# Substitutions in a minibinder against a putative pterin-4-alpha-carbinolamine dehydratase

The target is a putative pterin-4-alpha-carbinolamine dehydratase from Actinomycetota, or possibly one domain of it.

Target sequence: MRRGWRTRGTRSDYLSDALAVLGGWTQDGVQLKRVLLCDDSQHADLTERIKVAADTLHVRPQINRTDGHTQILLGTPDGDPITDGDVTLAARIEDAYRTVVGPH

The starting design is a helical minibinder of 71 residues: SNEDEEDMREIRRLLREVERLVRRRGLAGNPEAEFVLYALRRAARNPNASRAKRRRVIRIARYFLDEEAAQ

In silico complex, binder last:
């Protein structure tokens, strides 16, 4: 029997647990959404770090600059289920954000 | 509390078990394994997390170990 995470979908209760552990991520339709407070320089740094992580995980995030924030969407608007790669990229984004905006 | 101590002991036990399994089976590049380790490591470093969050981490890790045992 195929494992749930390695097929086309993530079980709803498991995804709920993962999102609660991550903090700050919400579902936006079939996608996951994160909105991160940052200035333009931090946005540029964060975007670069996210692109590197996404390439490694073979995931294609949407990254947009909005009014003092960076908005990130994971998953596709076509309705494919959220994958293990998407959830793990979200974790790497949280680490990247802490590095970019952490106390220095 | 004793419940908080029990949860933290279980998180540390699960972290050791998942780390050993990941090493033994070569799962370092596996996204699911990476997230499970992320969750356990954050929980182990934050003894002040809510009990609800710690229980979710434990559930995630146990599910992963059960899946791997079924392989």
């Amino acid at each position: 029997m195929r494992r749930g995470w390695r097929t086309r979908g993530t079980r709803s209760d498991y995804l709920s647990d993962a999102l609660a552990v991550l903090g700050g991520w919400t579902q936006d339709g079939v996608q996951l959404k994160r909105v991160l407070l940052c200035d333009d320089s931090q946005h540029a740094d964060l975007t670069e770090r996210i692109k590197v992580a996404a390439d490694t995980l073979h995931v294609r995030p949407q990254i947009n600059r909005t009014d003092g924030h960076t908005q990130i969407l994971l998953g596709t608007p076509d309705g494919d289920p959220i994958t293990d790669g998407d959830v793990t990229l979200a974790a790497r984004i949280e680490d990247a954000y802490r590095t970019v905006v952490g106390p220095h | 509390s004793n419940e908080d101590e029990e949860d933290m002991r279980e998180i540390r036990r699960l972290l050791r078990e998942v780390e050993r399994l990941v090493r033994r089976r070569g799962l370092a590049g596996n996204p699911e394994a990476e997230f499970v380790l992320y969750a356990l490591r954050r929980a182990a470093r934050n003894p002040n997390a809510s009990r609800a969050k710690r229980r979710r981490v434990i559930r995630i890790a146990r599910y992963f170990l059960d899946e791997e045992a079924a392989q």

The site is largely helical. The target's Ala18, Val21, Leu22, Val87 and Ala91 form a nonpolar patch, bordered by Tyr14, Thr88 and the charged Asp17, Asp84, Arg92, Asp95 and Arg98. The binder meets it with its second and third helices.

All structures and binding effects here are inferred by computation, not observed. Each candidate carries substitutions in the incumbent, the best binder so far, and is compared with it.

## 1. p.Ala39Gln + p.Gln71Asp

The binder's Ala39, in helix 2, grazes target Val21, while its terminal Gln71 makes no lasting contact. This candidate's predicted binding is much weaker than the incumbent's.

Gln39 only brushes the target's Val21, Leu22 and Ala91, and the binder's Tyr38 loses Leu22. Asp71 stays clear. A larger polar group may suit the nonpolar patch poorly, though neither substitution is tested alone.

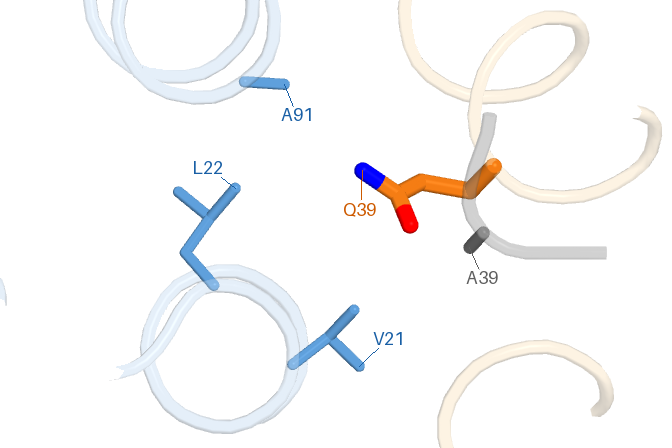
Close-up of p.Ala39Gln near Val21, Leu22 and Ala91, with the old side chain gray, the new one orange and target residues blue. Only one of the repeated predictions is pictured each time, with dashes for its possible hydrogen bonds; the text follows the consensus of the predictions, so the two can differ.

## 2. p.Glu34Tyr

The binder's Glu34, in helix 2, rests on target Thr88 and forms a salt bridge with Arg92. In this variant, the modeled interaction is weakened.

Tyr34 lies against the target's Thr88 and Arg92 and hydrogen-bonds to Asp95. These contacts apparently do not repay the exchange of a charged partner for a bulky ring.

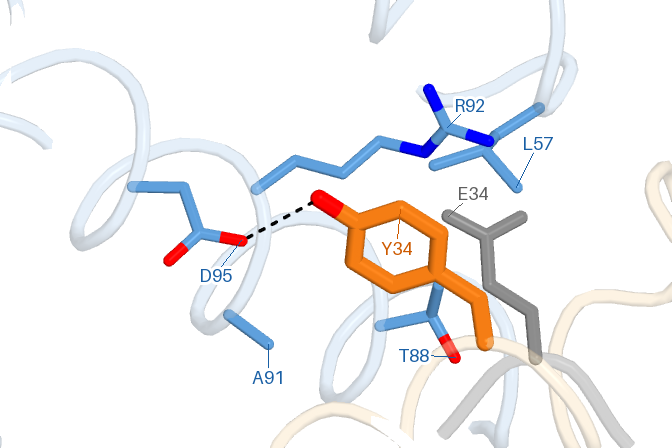
Position 34 in p.Glu34Tyr, with target Thr88, Arg92 and Asp95.

## 3. p.Phe35Val

The binder's Phe35, in helix 2, sits among target Ala18, Leu22, Val87 and Ala91. Modeling suggests that the substitution costs a great deal of affinity.

No reliable bound arrangement emerges, so new contacts cannot be described. Valine is probably too short to fill the ring's space.

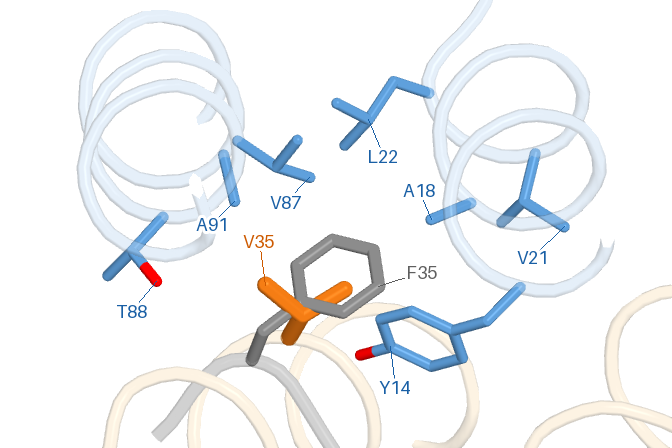
The p.Phe35Val substitution, with target Ala18, Leu22, Val87 and Ala91.

## 4. p.Glu34Pro + p.Lys53Val

The binder's Glu34 pairs with target Arg92, and Lys53, in helix 3, skims Ala20 and Val21. Here the computed binding is far weaker than the incumbent's.

Pro34 hardly reaches Arg92, and Val53 only grazes Val21. Proline removes the salt bridge and Thr88 packing and may distort helix 2, but its share of the loss is unknown.

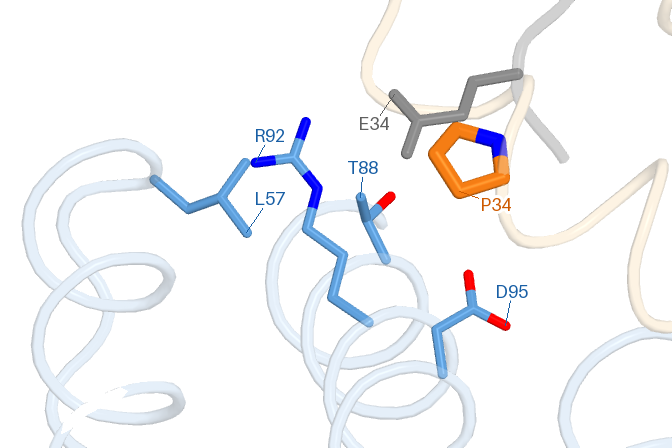
Close-up of p.Glu34Pro beside target Thr88 and Arg92.

## 5. p.Phe35Leu + p.Phe64Ile

The binder's Phe35 occupies the nonpolar patch, whereas Phe64, in helix 3, has no persistent target partner. In this variant, the predicted interaction is greatly weakened.

Leu35 keeps the target's Ala18 and Val87 but loses Leu22 and Ala91. Incomplete filling is a likely cause, although Ile64, still away from the target, could affect the binder's fold.

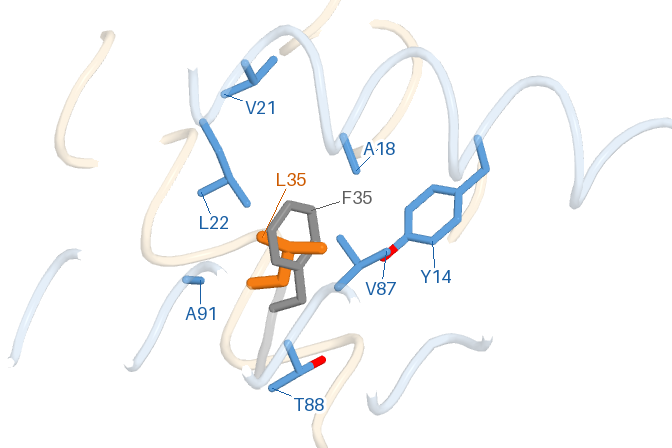
The p.Phe35Leu substitution among target Ala18, Leu22, Val87 and Ala91.

## 6. p.Glu32Ile

The binder's Glu32, in helix 2, places its negative charge near target Asp84. Modeling suggests that the binder retains about the same affinity.

Ile32 contacts the target's Trp5 and Asp84. Removing the repulsion appears insufficient by itself, and the starting design remains the incumbent.

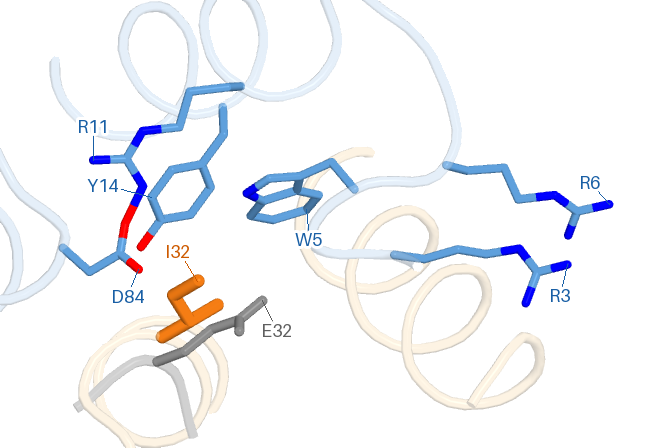
Position 32 in p.Glu32Ile, with target Trp5, Tyr14 and Asp84.

## 7. p.Glu67Ile

The binder's Glu67, late in helix 3, lightly touches target Trp5. This candidate's expected binding is weaker than the incumbent's.

Ile67 makes a similarly faint contact with target Thr7. The contacts do not explain the loss.

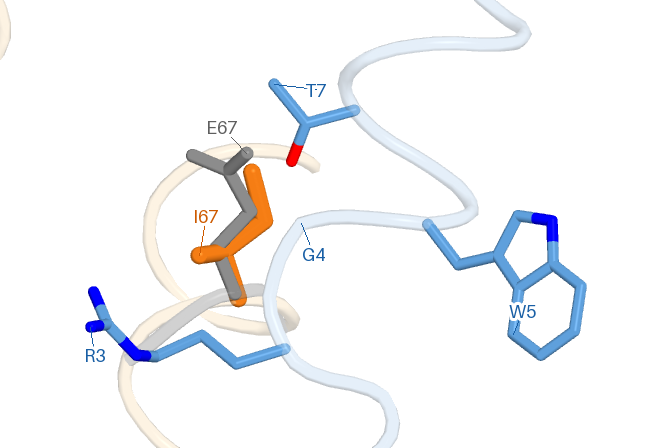
Close-up of p.Glu67Ile near target Trp5 and Thr7.

## 8. p.Tyr38Trp + p.Ile60Val

The binder's Tyr38, in helix 2, covers target Leu22 and Ala91 and hydrogen-bonds to Arg98. Ile60, in helix 3, lies against Tyr14 and Asp17. In this variant, the modeled interaction is strengthened, and both substitutions pass into the new incumbent.

Trp38 keeps Leu22 and Ala91, extends over Asp95 and hydrogen-bonds to it in place of Arg98. Val60 keeps isoleucine's partners. The indole plausibly suits this boundary by combining a broad nonpolar face with a hydrogen-bond donor, but the credit cannot be divided.

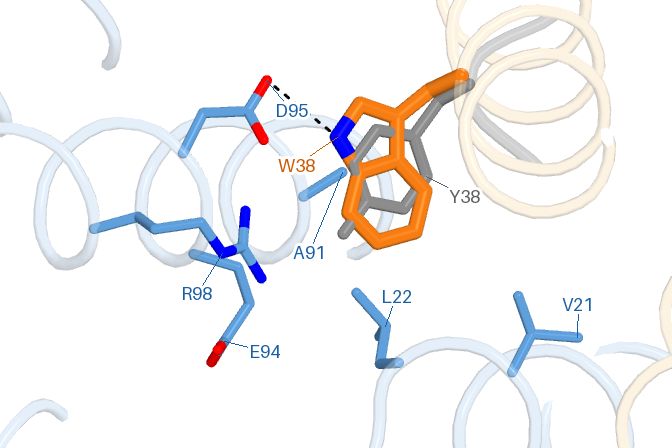
The p.Tyr38Trp substitution, with target Leu22, Ala91, Asp95 and Arg98.

## 9. p.Arg42Asn + p.Arg56Val

The binder's Arg42, in helix 2, sits near the equally positive target Arg98. Arg56, in helix 3, lies along Asp17 and Ala20, forming a salt bridge with Asp17. Modeling suggests that this pair lowers affinity.

Asn42 makes no sustained contact. Val56 keeps the packing but cannot bond to Asp17, a loss that may outweigh any relief of repulsion.

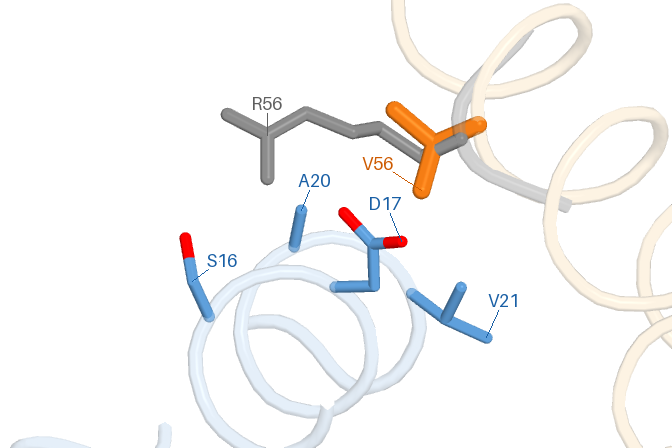
Close-up of p.Arg56Val beside target Asp17 and Ala20.

## 10. p.Glu34Lys + p.Tyr63Arg

The binder's Glu34 bridges to target Arg92, while Tyr63, in helix 3, has no stable contact in the incumbent. Computed binding for this candidate is the weaker of the two.

Lys34 keeps Thr88 but gives up the bridge. Arg63 pairs with target Asp17 yet also approaches Arg11. Added positive charge may be unwelcome near the target's arginines.

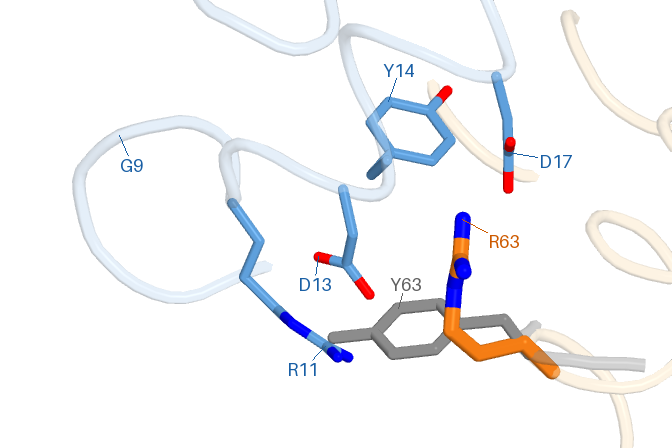
Position 63 in p.Tyr63Arg, with target Arg11, Tyr14 and Asp17.

## 11. p.Phe35Met + p.Trp38Asn

The binder's Phe35 and Trp38 together cover the target's nonpolar patch, with Trp38 bonded to Asp95. In this variant, the predicted interaction is sharply weakened.

The binder shifts position. Met35 meets the target's Tyr14, Ala18 and Val87, and Asn38 scarcely reaches Asp95. Neither covers Leu22 or Ala91, suggesting that the rings help seat the helix.

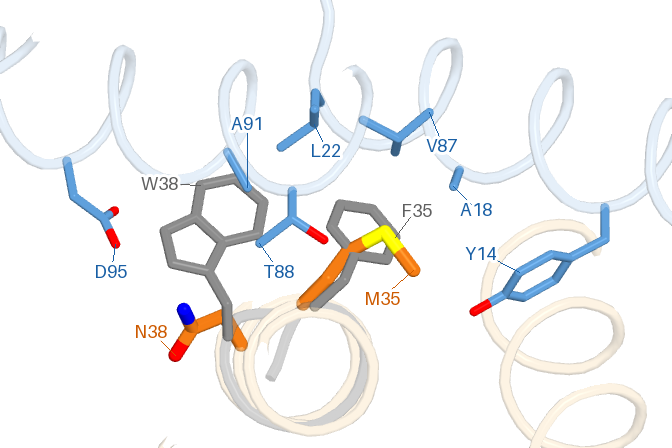
Close-up of p.Phe35Met + p.Trp38Asn, with target Ala18, Leu22, Val87, Ala91 and Asp95.

## 12. p.Val57Ala + p.Ala70Met

In helix 3, the binder's Val57 leans on target Val21, and Ala70 is clear of the interface. Modeling suggests that affinity is retained, and the incumbent stays.

Ala57 only grazes Val21, and Met70 finds no partner. The binder's Trp38 now contacts Val21, perhaps compensating.

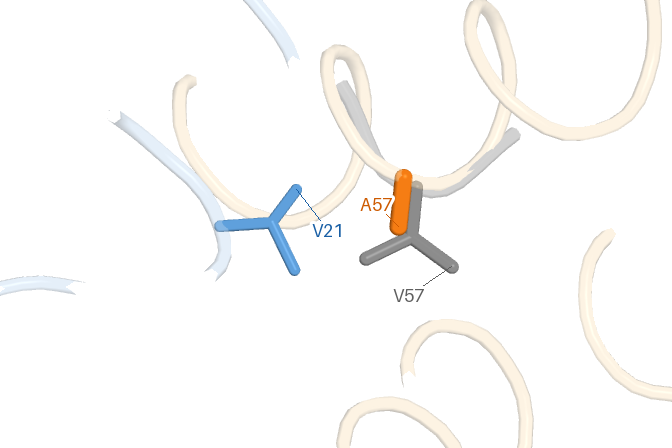
The p.Val57Ala substitution opposite target Val21.

## 13. p.Glu32Val + p.Glu34Ile

The binder's Glu32 now lies against target Tyr14 and Asp84, and Glu34 engages Thr88 and Arg92. This candidate's predicted binding is on par with the incumbent's, so it is not adopted.

Val32 keeps Tyr14 and Asp84 without the repulsion. Ile34 keeps Thr88 without the salt bridge. The effects may cancel, but the bridge is evidently dispensable in this combination.

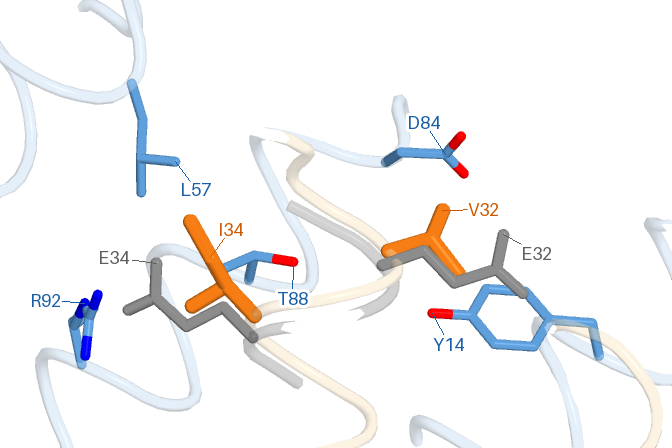
Close-up of p.Glu32Val + p.Glu34Ile, with target Tyr14, Asp84, Thr88 and Arg92.

## 14. p.Glu5Met

The binder's Glu5, in helix 1, has no regular contact with the target. In this variant, the modeled interaction is preserved.

Met5 is equally remote, which probably explains the indifference. The incumbent is unchanged.

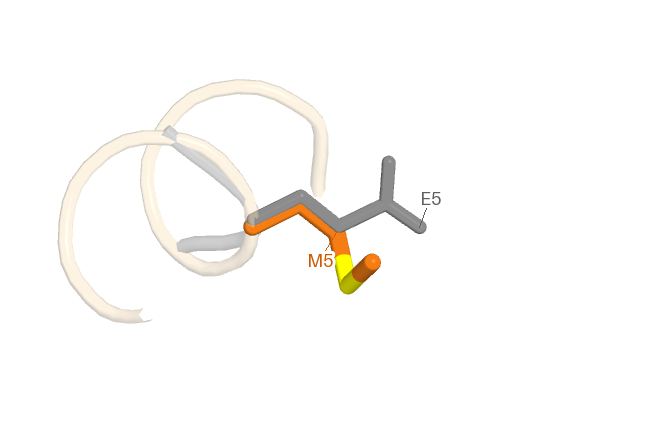
The p.Glu5Met substitution, with no target residue near enough to draw.

## 15. p.Glu32Leu + p.Phe35Trp

The binder's Glu32 adjoins target Tyr14 and Asp84, while Phe35 fills the nonpolar patch. Modeling suggests a large loss of affinity.

Leu32 keeps glutamate's neighbors. Trp35 retains the patch contacts, adds target Tyr14 and Thr88, and hydrogen-bonds to Tyr14. Wider contact need not mean better fit, and the larger ring may crowd the site.

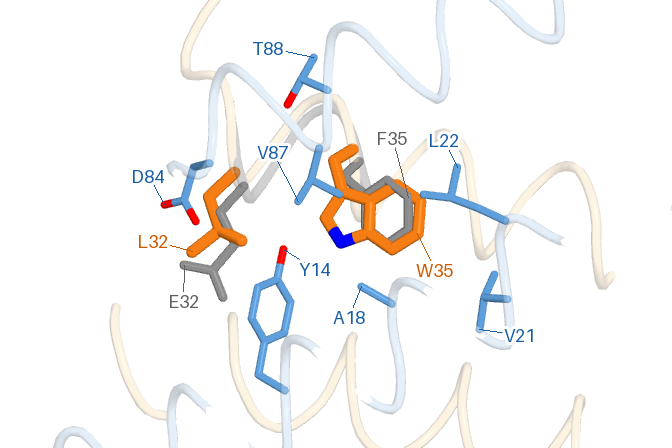
Close-up of p.Glu32Leu + p.Phe35Trp, with target Tyr14, Ala18, Leu22, Asp84 and Val87.

## 16. p.Glu32Leu

The binder's Glu32 touches target Tyr14 and presents a like charge to Asp84. This candidate's predicted binding is stronger, and it becomes the incumbent.

Leu32 contacts both without repulsion, while the binder's Phe35 gains Tyr14 and Tyr63 gains Arg11. Isoleucine and valine brought no gain in their own backgrounds, so leucine's shape or greater helix preference probably matters too. The result also points to Trp35 as the previous candidate's liability.

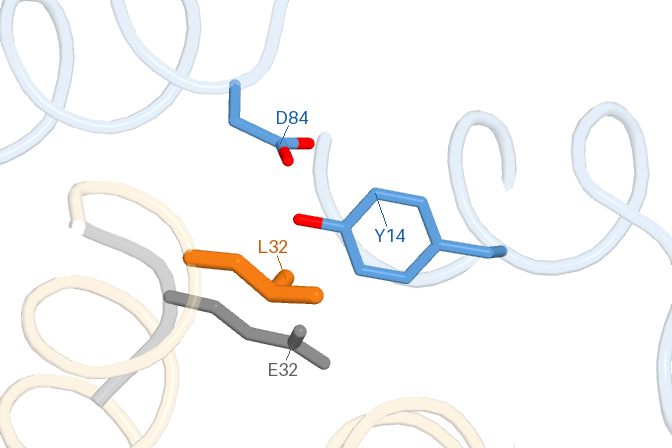
The p.Glu32Leu substitution beside target Tyr14 and Asp84.

## 17. p.Arg56His

The binder's Arg56 lies along target Ala20 and forms a salt bridge with Asp17. In this variant, the computed interaction is preserved, and the incumbent stands.

His56 keeps Ala20 and hydrogen-bonds to Asp17, while the binder's Lys53 bonds to the backbone of target Val21. A polar link to Asp17, which Val56 lacked, may be enough.

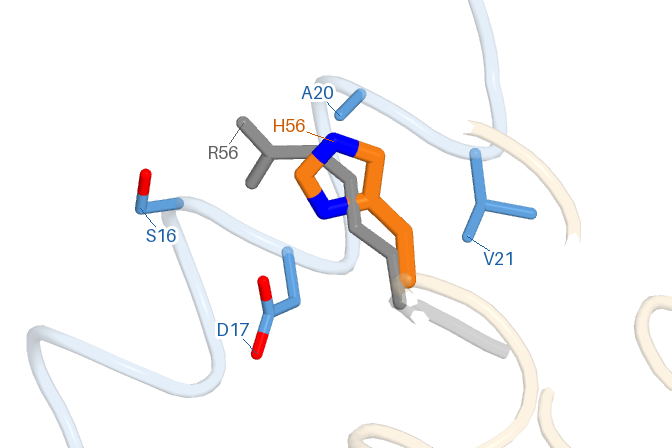
Position 56 in p.Arg56His, with target Asp17, Ala20 and Val21.

## 18. p.Arg42Asp + p.Tyr63Met

The binder's Arg42 faces target Arg98, and Tyr63 now rests against Thr10, Arg11 and Tyr14. Modeling suggests that the binder loses affinity.

Asp42 forms a salt bridge with Arg98, but the binder shifts, and Met63 meets target Gly4 and Trp5. Binder Leu32, Trp38 and Val60 lose their packing with Asp84, Asp95 and Tyr14, respectively. The new bridge seemingly cannot offset this rearrangement.

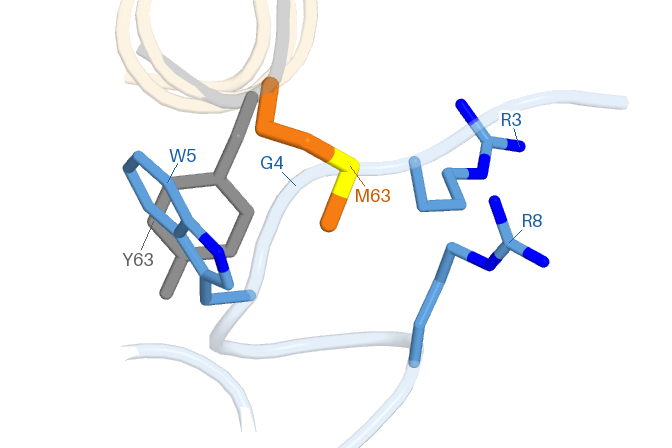
Close-up of p.Tyr63Met near target Gly4 and Trp5, with the old binder superimposed on the new pose.

## 19. p.Phe35Leu + p.Tyr63Asp

The binder's Phe35 spans the patch from target Tyr14 to Ala91, and Tyr63 covers Thr10, Arg11 and Tyr14. This candidate's expected binding is far weaker than the incumbent's.

The binder moves, leaving Leu35 against target Asp17, Ala18 and Val21, and Asp63 just grazing Arg8. The binder's Pro31 loses its backbone hydrogen bond to target Thr88. Leucine again seems unable to replace the ring, though Asp63 may contribute.

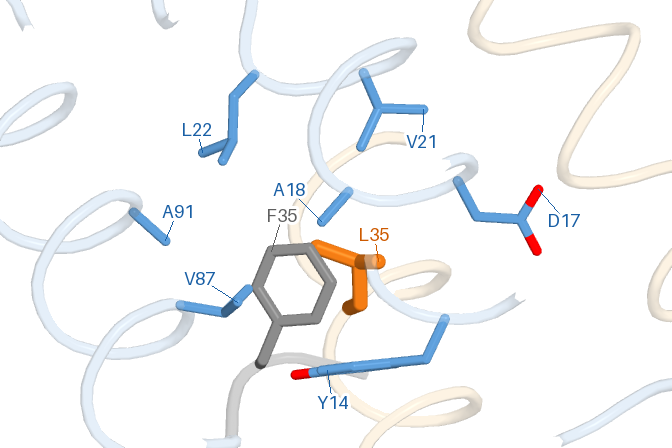
The p.Phe35Leu substitution, with target Asp17, Ala18, Val21, Leu22 and Ala91.

## The best design

Candidate 16 is the best overall, carrying p.Glu32Leu + p.Tyr38Trp + p.Ile60Val. Its predicted binding is far stronger than the starting design's, and its interface is modeled with confidence.

Final sequence: SNEDEEDMREIRRLLREVERLVRRRGLAGNPLAEFVLWALRRAARNPNASRAKRRRVIRVARYFLDEEAAQ

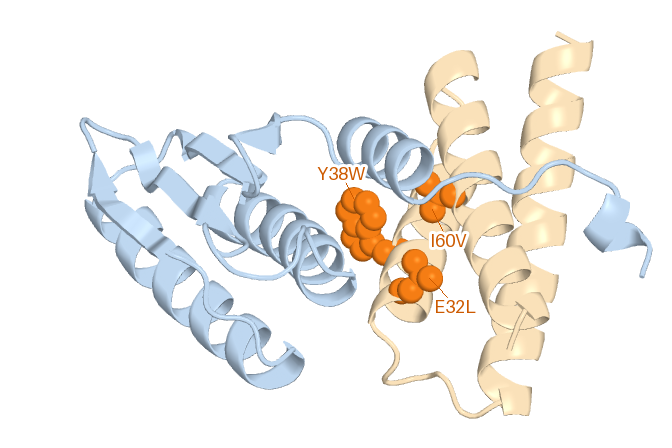
The whole final complex, with the target pale blue, the binder pale orange and side chains that differ from the start as orange spheres.

## What this target wants from a binder

The predictions favor phenylalanine at binder position 35, set among target Ala18, Leu22, Val87 and Ala91. Every candidate with a smaller or larger residue there fares much worse. Beside it, they favor Trp38, introduced together with Val60, covering Leu22 and Ala91 and bonding to Asp95. At position 32, leucine is preferred to an acid against Tyr14 and Asp84.

Around this core, the favored binder keeps Pro31's backbone bond to target Thr88 and Glu34's bridge to Arg92, although the latter can be traded away alongside Val32. Target Asp17 is met by binder Arg59 and by arginine or histidine at 56, while Val60 and Tyr63 lie against target Tyr14. Binder positions 5, 57 and 70 tolerate the changes tried.

The predictions disfavor Tyr34 and Ile67 and, on the less certain evidence of paired substitutions, Gln39, Pro34, Lys34 and removal of the rings at 38 or 63. They give no reason to pursue a new salt bridge at the expense of the central packing.